Designing a nanobody against a DUF4864 protein

The target is a DUF4864 domain-containing protein from Paracoccaceae, or possibly one domain of it.

Target sequence: MQVILRAIVLLTLMWPVQATADEAAAREVIQSQLDAFQRDDFEEAFTYASPTIKGLFGTPDRFGQMVMNGYPMIWRPSASRFGVGEPDGDAWIQRVIFEDLRGRTHVAEYTLIETDEGWQINGVTLLPNTGVGT

Starting nanobody sequence: EVQLVESGGGVVQPGGSLRLSCAASGFTLSSAFSLWYRQAAGIERELIAVIFNIGNEFYVDSVKGRFTISRDNSENTMYLQMNSLRAEDTGLYYCATHRPSSRRDDFVWGQGTLVTVSS

The site on the target combines a helical surface carrying L56, F57 and M66, the loop residue Y71, and a strand from N122 to L126, with D88 to A91 alongside. Below, target residues are marked as such, and all others belong to the nanobody. Every structure and binding outcome here is computed rather than measured in the lab. Each mutant is built on the best design so far and compared with it.

1. F58 rests against target Q65, M66 and N69, and S102 against target D88. Is the F58R, S102E mutant better, worse or the same for binding? Predicted to be worse, so the starting design stays. No reliable pose emerges. Losing the aromatic ring against the helix may be the cost, or placing glutamate beside an acidic residue.

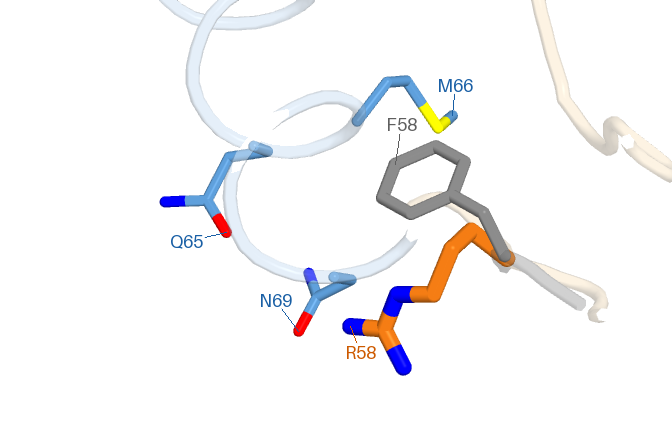
F58R beside target Q65, M66 and N69, with the old side chain gray, the new one orange and target residues blue. In every panel, a dashed line is a polar contact in that particular model; some don't hold up in repeat predictions, and the text doesn't count them.

2. L35 touches target L56, and F58 lies along target Q65, M66 and N69. What is the expected outcome of L35F with F58R? Binding is likely much impaired, and both changes are dropped. The pose is uncertain. Two poorer mutants now share F58R, which casts suspicion on it, though the larger F35 may also crowd the interface.

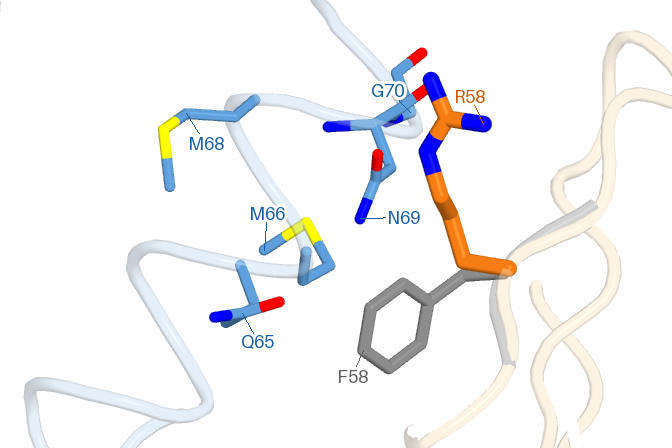
F58R laid onto the earlier design's pose, near target Q65, M66 and N69.

3. S102 contacts target D88, while R104 has no steady partner. True or false: S102I with R104F strengthens binding? False; predicted binding is essentially unchanged, and neither change is kept. I102 touches target D88 and A91, and F104 finds no lasting contact. Elsewhere F33 meets target F57 and V50 meets target M66, without evident benefit.

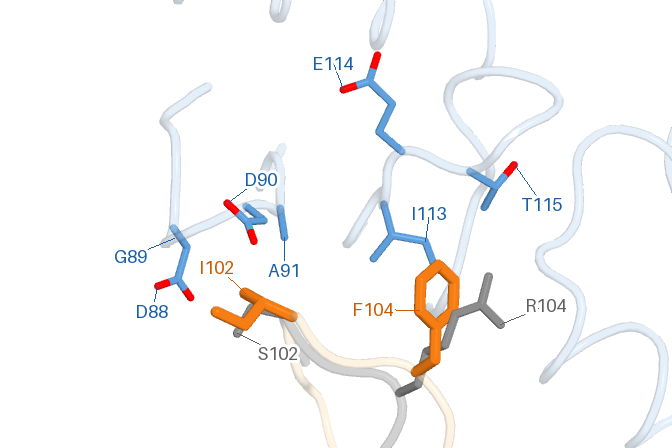
S102I and R104F with target D88 to A91 and I113 to T115.

4. N53 grazes target Y71, T125 and L126, and R103 forms a salt bridge with target D90. What is the likely effect of N53E with R103Y? A large predicted gain in binding, and both changes carry forward. E53 lies against target Y71 and L126, hydrogen-bonding to the tyrosine and to the leucine's backbone. Y103 gives up the salt bridge and only brushes target N122. Glutamate's longer reach is a plausible explanation, but this mutant cannot separate the two changes.

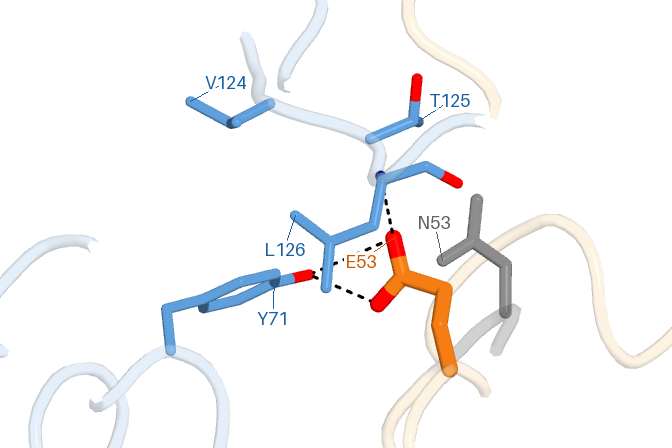
N53E beside target Y71, V124, T125 and L126.

5. F52 covers target M66, N69, G70 and Y71. Is F52T a gain or a loss for binding? A gain, by prediction, and the change is kept. The threonine touches only target G70 and Y71, while F33 gains contact with target M66 and Y71, and L47 with target F57. A smaller side chain may let its neighbors settle against the helices.

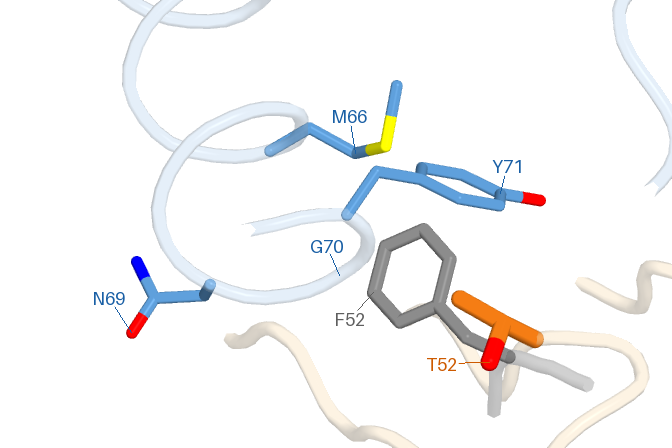
F52T beside target M66, N69, G70 and Y71.

6. F33 now sits among target F57, M66 and Y71, and Y103 touches target D88. Is binding diminished in the F33R, Y103V mutant? Yes, predicted binding is greatly diminished, and the mutant is set aside. R33 hydrogen-bonds to target Y71 and the backbone of target V124 but leaves the other two partners, and V103 makes no steady contact. New polar bonds may be a poor trade for hydrophobic packing, although either change could contribute.

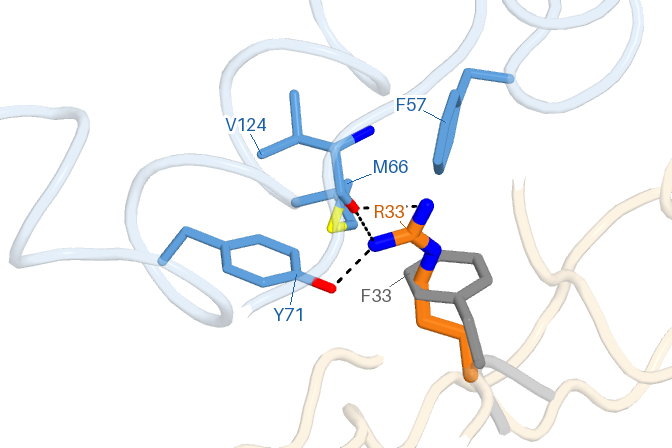
F33R among target F57, M66, Y71 and V124.

7. S34 has no steady target contact, and Y103 leans on target D88. Is the S34M, Y103R mutant better, worse or the same? Predicted to be better, so it becomes the best design so far. M34 also lacks a steady partner, and the restored R103 just skims target G89, though H98 gains packing against target I53 and L56. The changed residues' own contacts do not explain the gain.

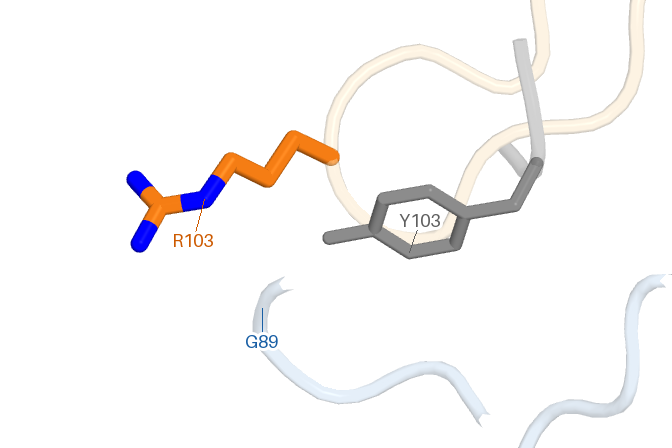
Y103R near target G89, with the old binder laid onto the new pose.

8. L35 lightly touches target L56, and N56 sits against target G70, hydrogen-bonding to its backbone. What outcome is expected from L35K with N56D? Binding is likely much impaired, and neither change is kept. There is no dependable pose to inspect. Lysine would put a charge beside a hydrophobic patch, and aspartate cannot donate a hydrogen bond as asparagine can, so either may be responsible.

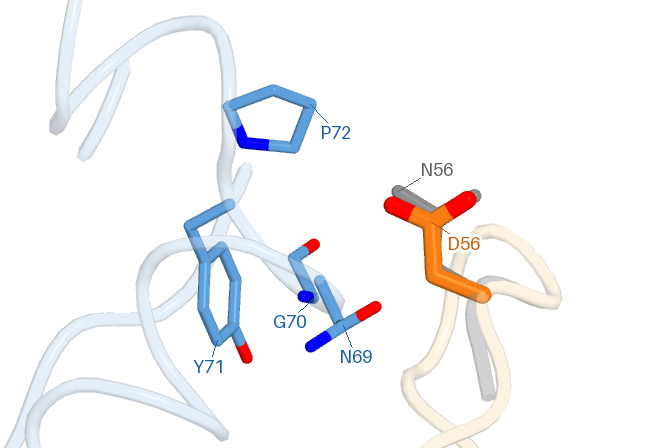
N56D laid onto the earlier design's pose, near target N69 to P72.

9. S102 hydrogen-bonds to the backbone of target D88 and touches target A91. True or false: S102A strengthens binding? False; computed binding is essentially unchanged, and serine stays. A102 holds neither contact, which suggests that they contribute little.

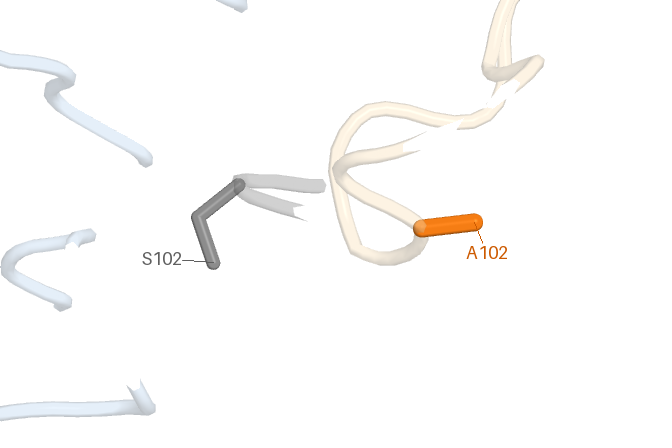
S102A, with the old binder laid onto the new pose.

10. E53 lies against target Y71, T125 and L126, hydrogen-bonding to the first and last, while D105 has no steady partner. What is the likely effect of E53N with D105N? A large predicted loss in binding, so both are dropped. N53 keeps only the backbone bond to target L126, and N105 grazes target T52 and N122. The shorter side chain at 53 probably cannot bridge loop and strand, though the change is not tested alone.

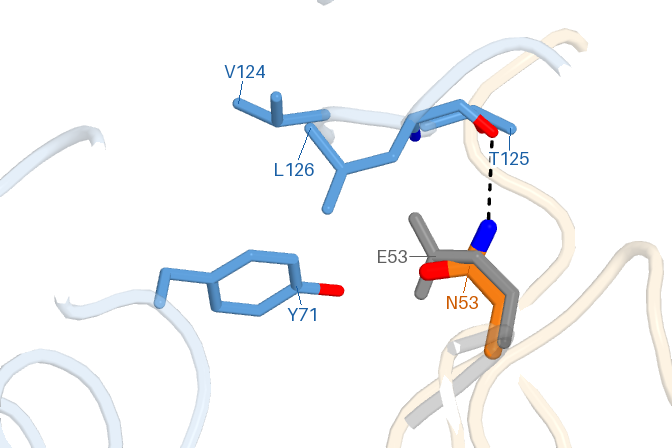
E53N beside target Y71, V124, T125 and L126.

11. E53 bridges target Y71 and L126, and I54 also rests on that leucine. Is E53F with I54E a gain or a loss? A large loss, by prediction, and neither is kept. The nanobody cannot be placed with confidence. Phenylalanine lacks glutamate's hydrogen-bonding group, and a charge at 54 likely suits its hydrophobic neighbor poorly.

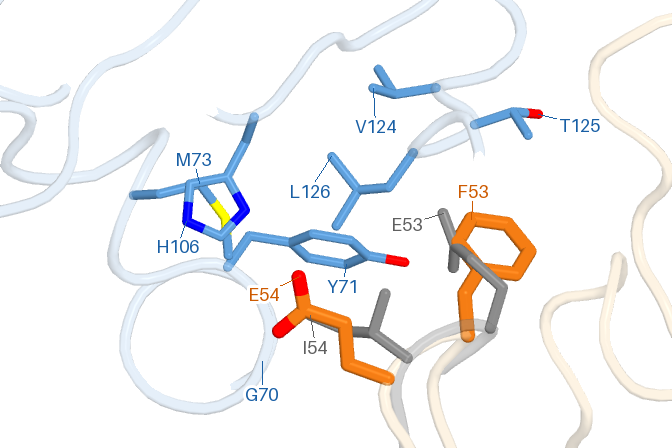
E53F and I54E near target G70, Y71, M73 and V124 to L126.

12. F33 contacts target F57, M66 and Y71, and F58 spans target R62, Q65, M66 and N69. Is binding diminished by F33A with F58V? Yes, modelled binding is diminished, so both rings stay. A33 hardly reaches target Y71, and V58 retains only target M66 and N69. The smaller side chains presumably cover too little surface, though their shares of the loss are unknown.

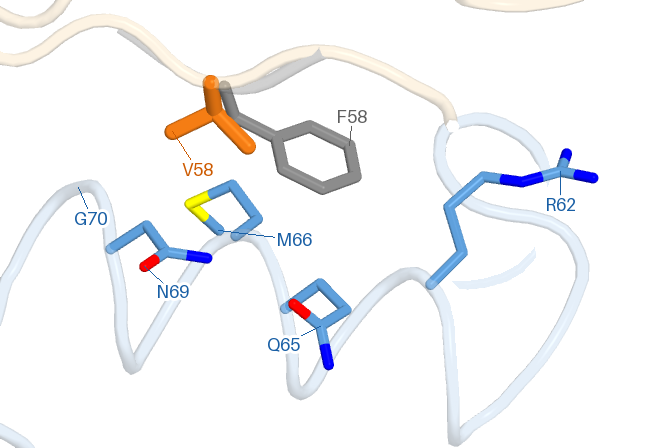
F58V beside target R62, Q65, M66 and N69.

13. D105, in CDR3, makes no lasting contact with the target. Is D105T better, worse or the same for binding? About the same in the prediction, and aspartate stays. T105 finds no steady partner either, so the charge here seems to matter little.

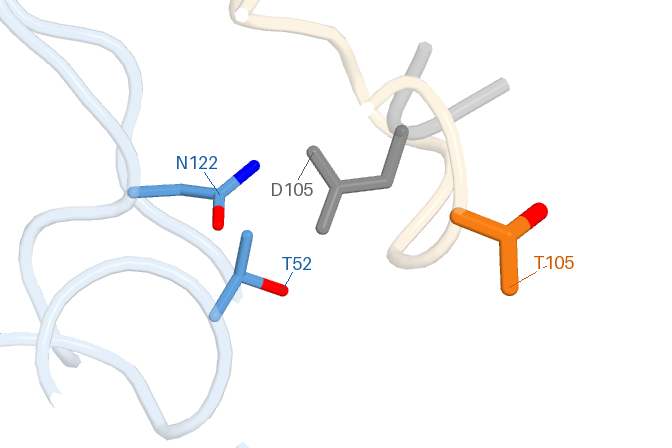
D105T near target T52 and N122.

14. E53 hydrogen-bonds to target Y71 and the backbone of target L126, and also touches target T125. What is the expected outcome of E53G? Binding is likely much impaired, and glutamate stays. Glycine holds none of these contacts. This single change isolates the importance of E53, probably through its bonds and packing, though glycine may also loosen CDR2.

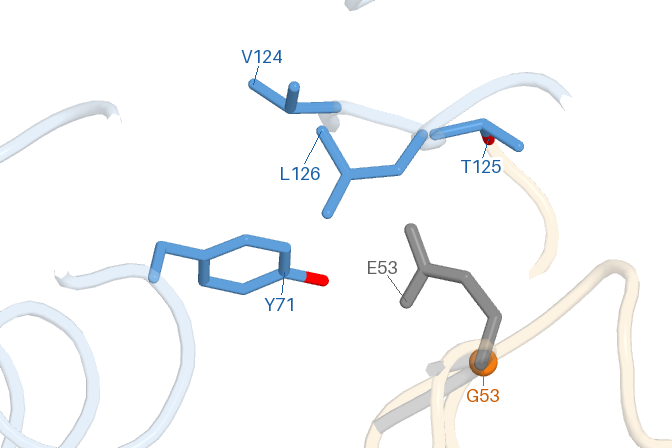
E53G beside target Y71, V124, T125 and L126.

15. V50 just reaches target M66, and I54 lies on target L126. True or false: V50I with I54T strengthens binding? False; predicted binding gets far weaker, and both are dropped. I50 meets target F57 while F33 loses that contact, and T54 only brushes target L126. Added bulk at 50 may displace F33, or threonine may cover the leucine too poorly.

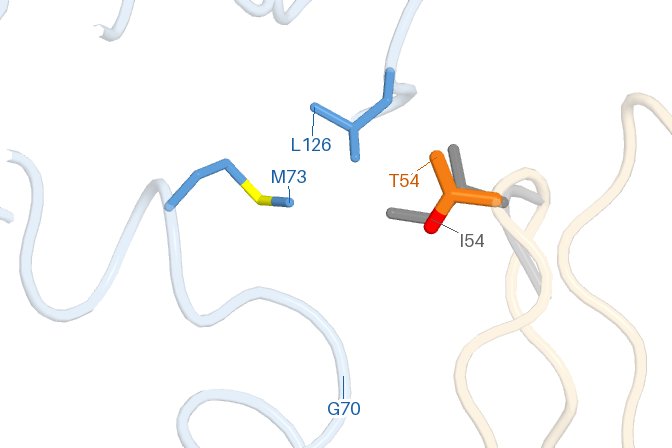
I54T near target G70, M73 and L126.

The best design overall is mutant 7, which differs from the start by S34M, F52T and N53E. It is predicted to bind far better than the start, with a confidently modelled interface.

Final sequence: EVQLVESGGGVVQPGGSLRLSCAASGFTLSSAFMLWYRQAAGIERELIAVITEIGNEFYVDSVKGRFTISRDNSENTMYLQMNSLRAEDTGLYYCATHRPSSRRDDFVWGQGTLVTVSS

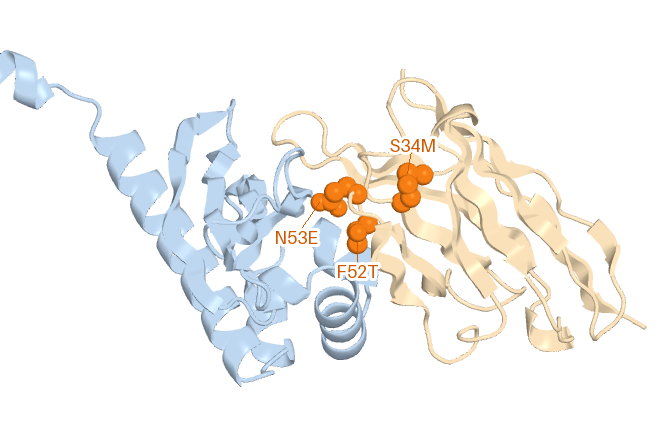
The final complex, with the target pale blue, the binder pale orange and side chains that differ from the start as orange spheres.

The predictions favor glutamate at 53 most clearly, bridging target Y71 and the backbone of target L126. They also favor threonine over phenylalanine at 52. Evidence from paired changes supports aromatic rings at 33 and 58 against the helical surface around target M66, and a hydrophobic I54 on target L126. Y37 and N56 supply hydrogen bonds to the target backbone, while L47, H98 and F107 cover target L56 and F57. M34 with R103 is favored for unclear reasons, and positions 102, 104 and 105 tolerate the uncharged replacements tried.

The predictions argue against giving up E53 and, less directly, against shrinking the rings at 33 and 58 or putting charges at the hydrophobic positions 33, 35, 54 and 58.